The binder covers a long stretch of a bacterial four helix bundle protein, a surface made mostly of helices with short strands at one end. The binder is a 63-residue miniprotein whose two helices are joined by an acidic loop.

Target sequence: MIYQPKNPIGYRKLLTWRQDGEIYHRTKDFTNVYLDKIKDSRLLNHMNDSGRSVQRNIEEGFKRATTKEYIEFLGFSRGSLEELKGDFEELKREYKEGIRRVNKGREGIEKEIEELLGLIYGEDCMMGRQIISLERKMVNEKTLPQKEIIKREMDTSKKANELFWKNVKDGFGLERNEKGIFIKKK

Starting binder sequence: MSIREFLDWFLFRLYDMISILDRFSYDDDDDPDGPDDPDFRSFLIELRDDIDDFIQVIPILLD

All structures and binding effects here are computed rather than measured, and they may be mistaken. Each round edits the working design, the best binder so far.

## Round 1: Ile3, Ile20, Leu61

The edits are Ile3 to Val, Ile20 to Thr and Leu61 to Gly. Ile20, in the first helix, lies against the target's Glu153 and Met154. Leu61, in the second, meets the target's Phe172, which Ile3 only grazes. Is this a predicted gain, a loss, or neutral for binding?

Result: A loss. The variant cannot be placed reliably on the target. Each edit removes nonpolar surface, and glycine also loosens helices, so any of them could contribute.

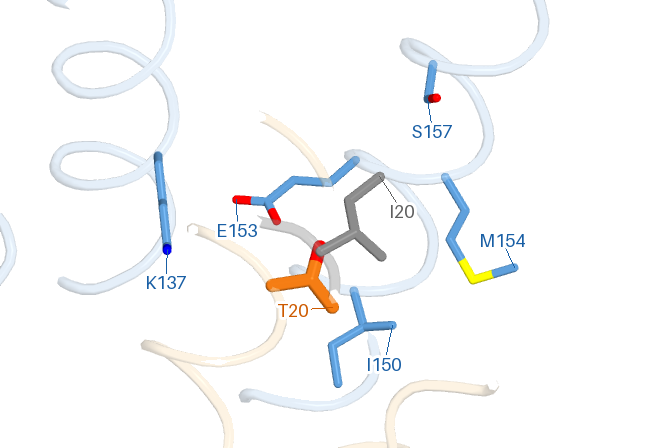
Ile20 to Thr near the target's Glu153 and Met154, with the old side chain gray, the new one orange and target residues blue. Throughout, dashed lines are the polar contacts of just the one model drawn; some don't hold up in repeat predictions, and the text doesn't count them.

## Round 2: Asp8, Asp37, Gln56

Asp8 goes to Glu, Asp37 to Glu and Gln56 to Asn. Asp8 has no steady partner, while Asp37, in the loop, forms a salt bridge with the target's Lys147. Gln56, in the second helix, touches the target's Ile181 and Phe182 and hydrogen-bonds to the latter's backbone. Is predicted binding improved, or does it regress?

Result: It regresses, and no dependable pose emerges. The edits preserve chemistry but alter reach, which may matter to polar contacts.

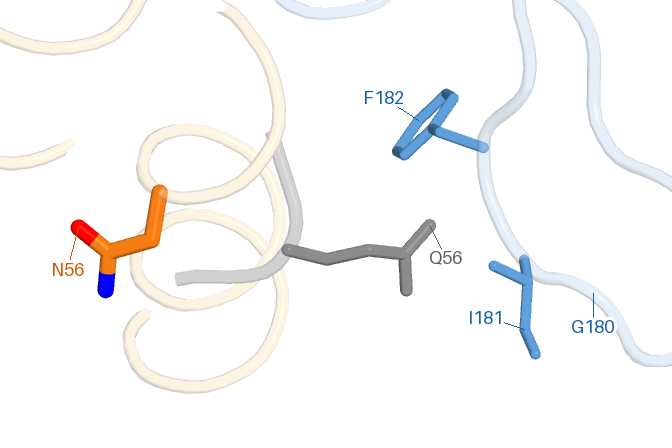
Gln56 to Asn beside the target's Ile181 and Phe182.

## Round 3: Ser2

Ser2, just ahead of the first helix, goes to Thr. The serine only brushes the target's Phe172. What affinity change is expected?

Result: A large increase, so Thr2 joins the working design. Its own contact stays faint, but the pose shifts. The binder's Phe10 now meets the target's Trp165, and its Arg13 rests against the target's Ala160 and Phe164. The benefit seems indirect, and the contacts do not reveal how one methyl group causes it.

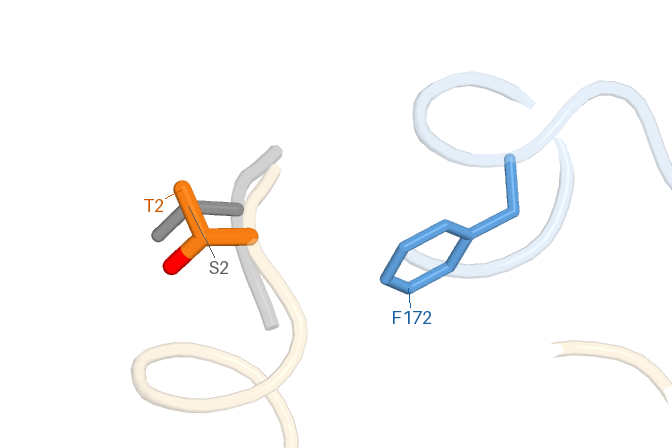
Ser2 to Thr near the target's Phe172.

## Round 4: Phe43

Phe43, in the second helix, goes to Tyr. Its ring sits against the target's Met154, Ser157 and Lys158. Is the predicted effect on affinity positive, negative or null?

Result: Strongly negative. Tyrosine keeps only Met154, the pose moves, and the binder's Phe10 leaves the target's Phe164 and Trp165. The added hydroxyl may be too bulky or too polar for this spot.

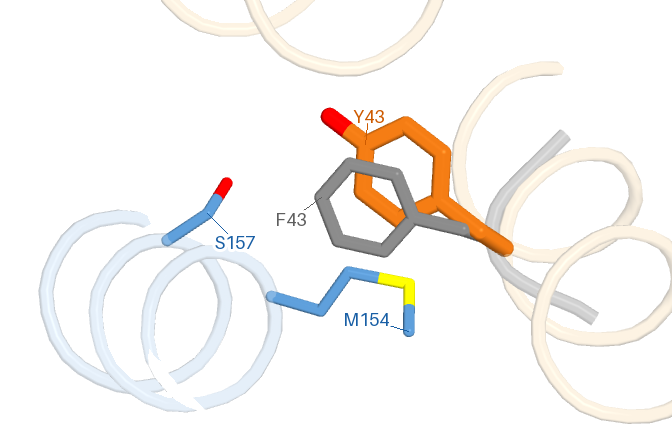
Phe43 to Tyr by the target's Met154 and Ser157.

## Round 5: Phe10, Asp29, Asp53

Phe10 goes to Gln, Asp29 to Tyr and Asp53 to Lys. Phe10 lies on the target's Phe164 and Trp165, and Asp29, in the loop, has no lasting contact. Asp53, in the second helix, touches the target's Trp165 and Phe182 and pairs with its Arg176. Is this a predicted improvement on the working design?

Result: No, a long step backward. The pose shifts, Gln10 only skims the rings, and Tyr29 finds no partner. Lys53 keeps the aromatic neighbors but brings positive charge close to Arg176. Lost packing and repulsion are both plausible causes.

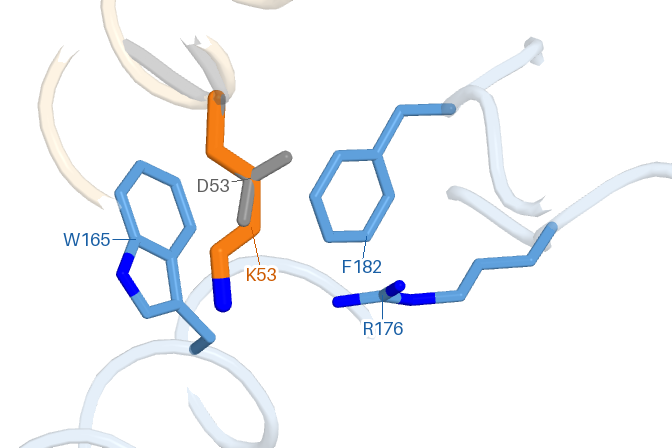
Asp53 to Lys among the target's Trp165, Arg176 and Phe182.

## Round 6: Arg13, Asp53, Gln56

Arg13 goes to Ser, Asp53 to Glu and Gln56 to Met. Arg13, in the first helix, hydrogen-bonds to the target's Ser157 and Asn161 and lies along its Ala160 and Phe164. Asp53 pairs with the target's Arg176, and Gln56 bonds to the backbone of the target's Phe182. Does the variant show enhanced predicted affinity?

Result: No, it is greatly diminished, with no trustworthy pose. Serine lacks arginine's reach, methionine cannot donate glutamine's hydrogen bond, and glutamate moves the charge outward. The blame cannot be divided among them.

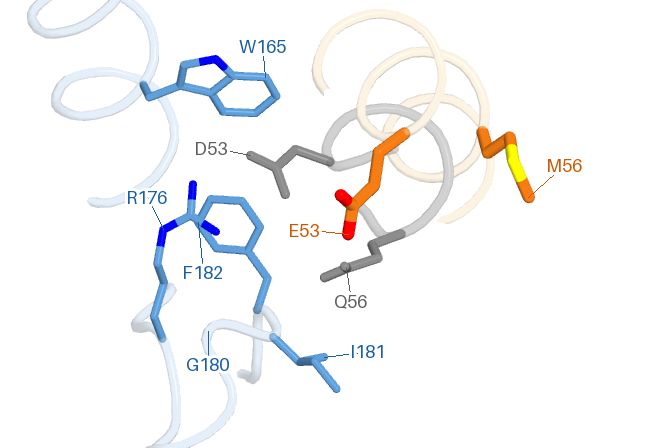
Asp53 to Glu and Gln56 to Met near the target's Arg176 and Phe182.

## Round 7: Phe6, Phe10, Met17

In the first helix, Phe6 goes to Ala, Phe10 to His and Met17 to Phe. The two phenylalanines together cover the target's Phe164, Trp165, Val168 and Phe172, while Met17 grazes its Ser157 and Asn161. Should we predict gain, loss or no change in binding?

Result: A heavy loss, and the binder's placement becomes uncertain. Tiny alanine and polar histidine probably cover this hydrophobic patch poorly, though the new ring at 17 might also crowd the interface.

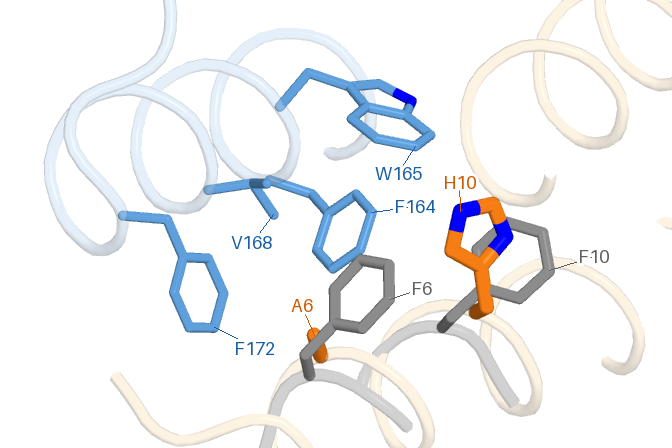
Phe6 to Ala and Phe10 to His by the target's Phe164, Trp165, Val168 and Phe172.

## Round 8: Phe6, Arg23, Ile60

Phe6 goes to Val, Arg23 to Leu and Ile60 to Glu. Phe6 sits on the target's Phe164, Val168 and Phe172. Arg23, late in the first helix, touches the target's Ile150 and pairs with its Glu153. Ile60, late in the second, meets the target's Phe182 and Lys184. Is this a predicted improvement or a regression?

Result: A severe regression, without a credible pose. Shrinking a hydrophobic side chain, removing a salt bridge and putting charge against a ring could each be costly.

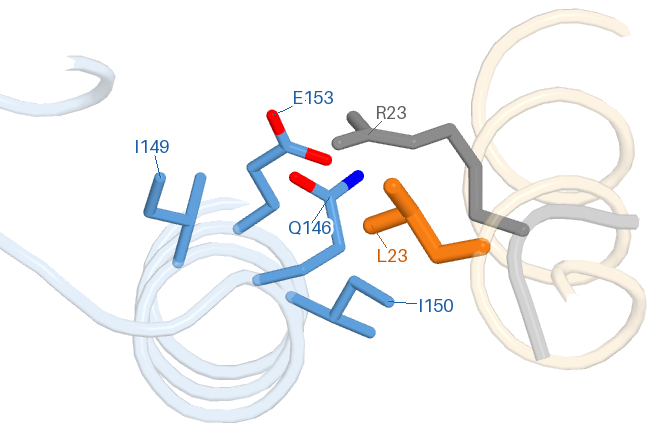
Arg23 to Leu near the target's Ile150 and Glu153.

## Round 9: Tyr26

Tyr26, at the end of the first helix, goes to Glu. It has no steady contact with the target. How is affinity expected to change?

Result: It falls sharply. Glu26 finds no partner either, yet the pose shifts. The binder's Arg23 gains packing with the target's Glu153, but its Phe10 loses the target's Trp165, and its Arg13 loses the target's Ala160 and Ser157 backbone. Nothing local explains these distant changes.

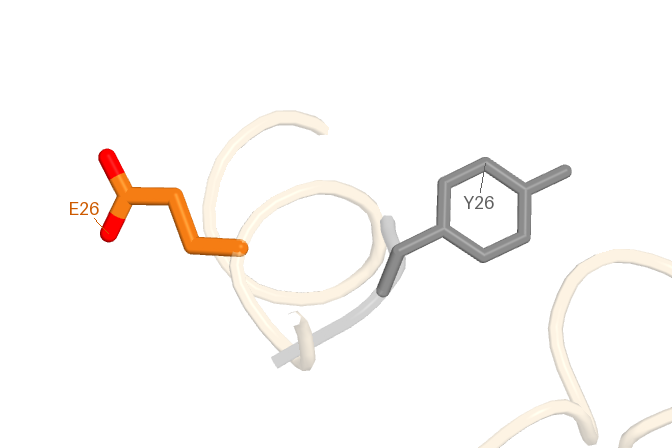
Tyr26 to Glu, with no target residue close enough to draw.

## Round 10: Trp9, Phe12, Tyr26

Trp9 goes to Gln, Phe12 to Ser and Tyr26 to Glu. Of these first-helix residues, only Trp9 has a steady partner, the target's Phe164. Is the computed effect on affinity positive, negative or null?

Result: Positive, and all three edits are carried forward. Gln9 still touches Phe164, Ser12 hydrogen-bonds to the target's Arg129, and Glu26 forms a salt bridge with its Lys137. Polar side chains may suit this charged flank better than idle rings. Since Glu26 alone scores poorly, its effect evidently depends on the accompanying edits.

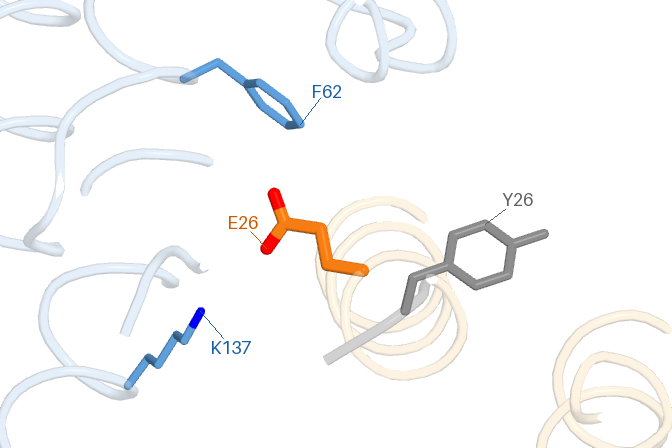
Tyr26 to Glu near the target's Phe62 and Lys137.

## Round 11: Gln56

Gln56 goes to Asn, this time alone. The glutamine touches the target's Ile181 and Phe182 and bonds to the Phe182 backbone. Is the variant predicted to bind better than the working design?

Result: No, far worse, and no reliable pose is found. Asparagine offers the same amide on an arm one carbon shorter, which may make the bond harder to form in this particular design.

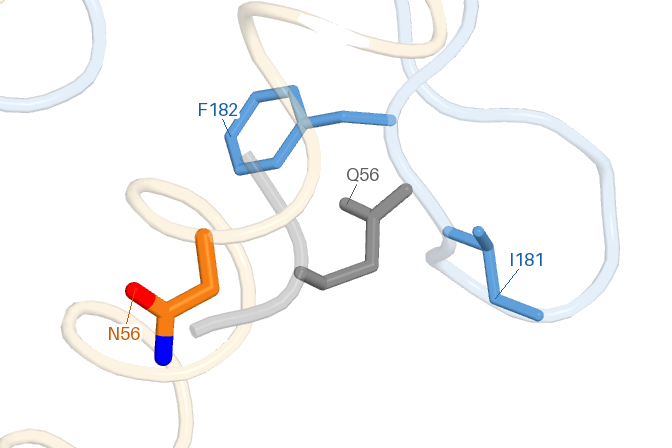
Gln56 to Asn at the target's Ile181 and Phe182.

## Round 12: Phe10, Ser12, Val57

Phe10 goes to Met, Ser12 to Leu and Val57 to Pro. Phe10 contacts the target's Phe164 and Trp165, and Ser12 bonds to its Arg129. Val57, in the second helix, nestles against the target's Leu174 and Phe182. Is predicted affinity enhanced?

Result: No, it is much diminished, and the pose is unresolved. Proline disrupts helical hydrogen bonding, making it a natural suspect, but a ring and a hydroxyl disappear too.

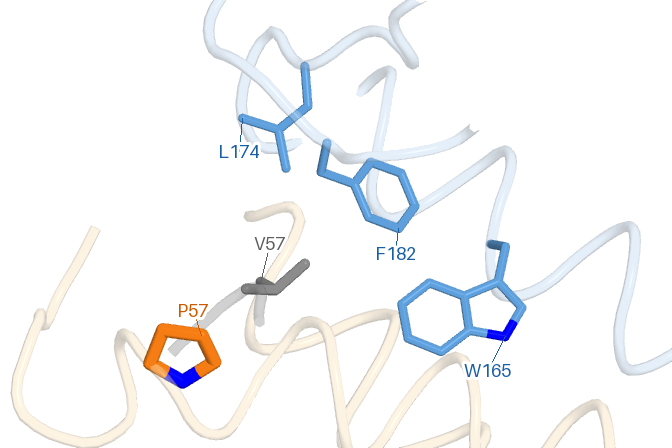
Val57 to Pro by the target's Trp165, Leu174 and Phe182.

## Round 13: Arg23

Arg23 goes to Glu. The arginine now hydrogen-bonds to the target's Ser133, touches its Lys137 and pairs with its Glu153. Does the predicted change count as gain, loss or neutral?

Result: A large loss, with no convincing placement. Reversing the charge probably turns attraction to Glu153 into repulsion. Leucine here, in round 8, would also give up that salt bridge.

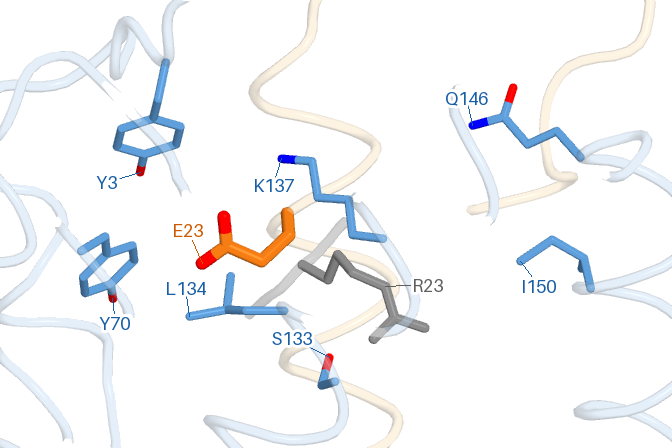
Arg23 to Glu near the target's Ser133, Lys137 and Ile150.

## Round 14: Arg13, Pro32, Phe40

Arg13 goes to Ser, Pro32 to Val and Phe40 to Trp. Arg13 bonds to the target's Ser157 and Asn161. Pro32, in the loop, has no steady partner, and Phe40, in the second helix, brushes the target's Met154. Do the predictions show improvement or regression?

Result: A steep regression, again without a dependable pose. Losing Arg13's hydrogen bonds is the likeliest cause, although the other edits could disturb the binder's own fold.

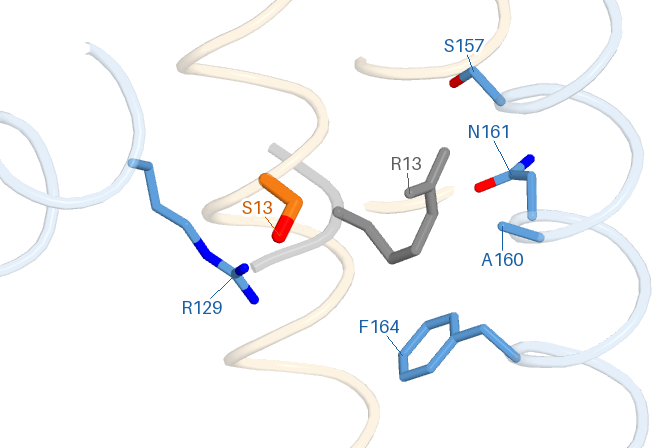
Arg13 to Ser by the target's Ser157, Asn161 and Phe164.

## Round 15: Arg13, Asp50, Gln56

Arg13 goes to Asn, Asp50 to His and Gln56 to Lys. Arg13 bonds to the target's Ser157 and Asn161, Asp50 in the second helix to its Asn161 and Trp165, and Gln56 to its Phe182 backbone. What is the expected change in affinity?

Result: A large decrease, with a shifted pose. Asn13 makes only glancing contact, and Lys56 has no steady partner. His50 still bonds to Trp165 and lies against the target's Asn161 and Phe164, but this apparently cannot offset the lost contacts.

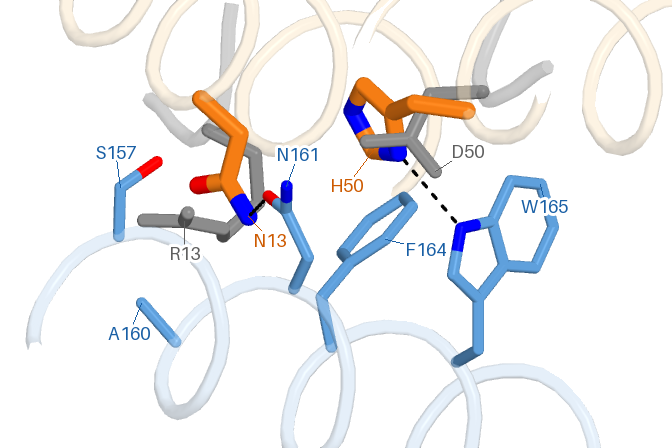
Arg13 to Asn and Asp50 to His near the target's Asn161, Phe164 and Trp165.

## Round 16: Pro35, Asp50, Gln56

Pro35 goes to Lys, Asp50 to Ser and Gln56 to Asn. Pro35, in the loop, has no lasting contact. Asp50 bonds to the target's Asn161 and Trp165, while Gln56 touches its Ile181 and bonds to its Phe182 backbone. Is the modelled effect on affinity positive, negative or null?

Result: Positive, and the working design takes all three. Lys35 has no steady partner and Ser50 only grazes the target, but Asn56 keeps the backbone bond. The binder's Phe6, Met17 and Phe24 gain contact with the target's Trp165, Asn161 and Lys147, respectively. Perhaps the smaller, uncharged serine lets the helices settle so that asparagine can reach, though neither Ser50 nor Lys35 is tested alone.

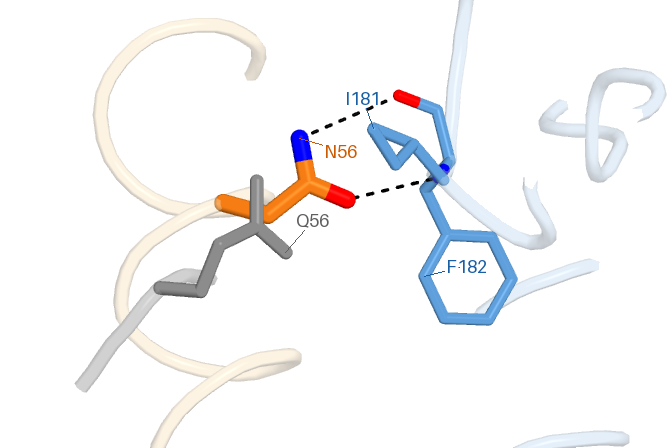
Gln56 to Asn next to the target's Ile181 and Phe182.

## Round 17: Phe43

Phe43 goes to Leu. The ring rests on the target's Met154, Ser157 and Lys158. Is this a predicted improvement for binding?

Result: No, it is on par, and Phe43 stays. Leucine keeps only Met154, and nearby contacts rearrange, with some gained and others lost. Tyrosine also keeps only Met154 yet fares much worse, which suggests its size or hydroxyl is the problem.

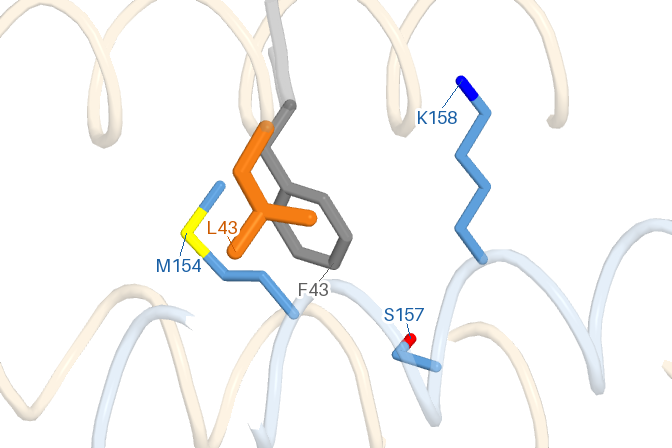
Phe43 to Leu by the target's Met154, Ser157 and Lys158.

## What the target favors

The best design is that of round 16, predicted to bind far better than the start and with a confidently modelled interface. It carries Thr2, Gln9, Ser12, Glu26, Lys35, Ser50 and Asn56.

Final binder sequence: MTIREFLDQFLSRLYDMISILDRFSEDDDDDPDGKDDPDFRSFLIELRDSIDDFINVIPILLD

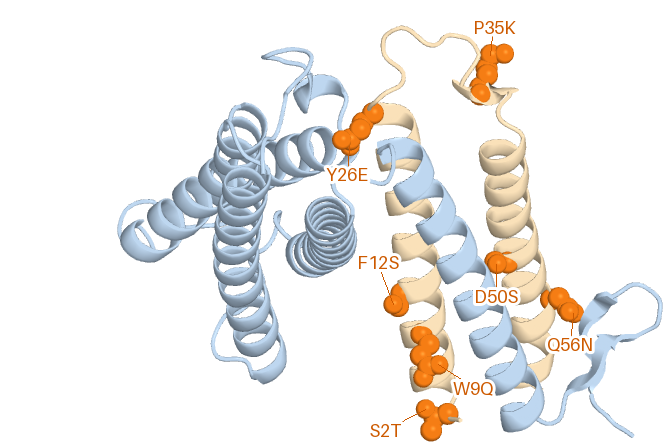
The final complex, with the target pale blue, the binder pale orange and side chains that differ from the start as orange spheres.

The predictions favor hydrophobic cover for the target's Phe164, Trp165, Val168, Phe172, Leu174 and Phe182. The binder supplies it with rings at 6 and 10 and aliphatic side chains at 57, 60 and 61, though these positions are only ever edited in combination. The target's Met154 is covered by the binder's Ile20, Phe24 and Phe43, with leucine an acceptable substitute at 43.

Among polar contacts, the predictions favor Arg13 for the target's Ser157 and Asn161, Arg23 for its Glu153, Asp53 for its Arg176, and an amide at 56 for its Phe182 backbone. The acidic loop complements the target's Lys6, Lys13, Lys147 and Lys151. Thr2 appears to help indirectly.

The predictions disfavor charge reversal at 23, tyrosine at 43 and, less certainly, lysine at 53, shorter side chains at 13, smaller or polar replacements at 6 and 10, and proline within a helix. Glu26 and Asn56 are favored only alongside their companion edits, so neither should be introduced alone.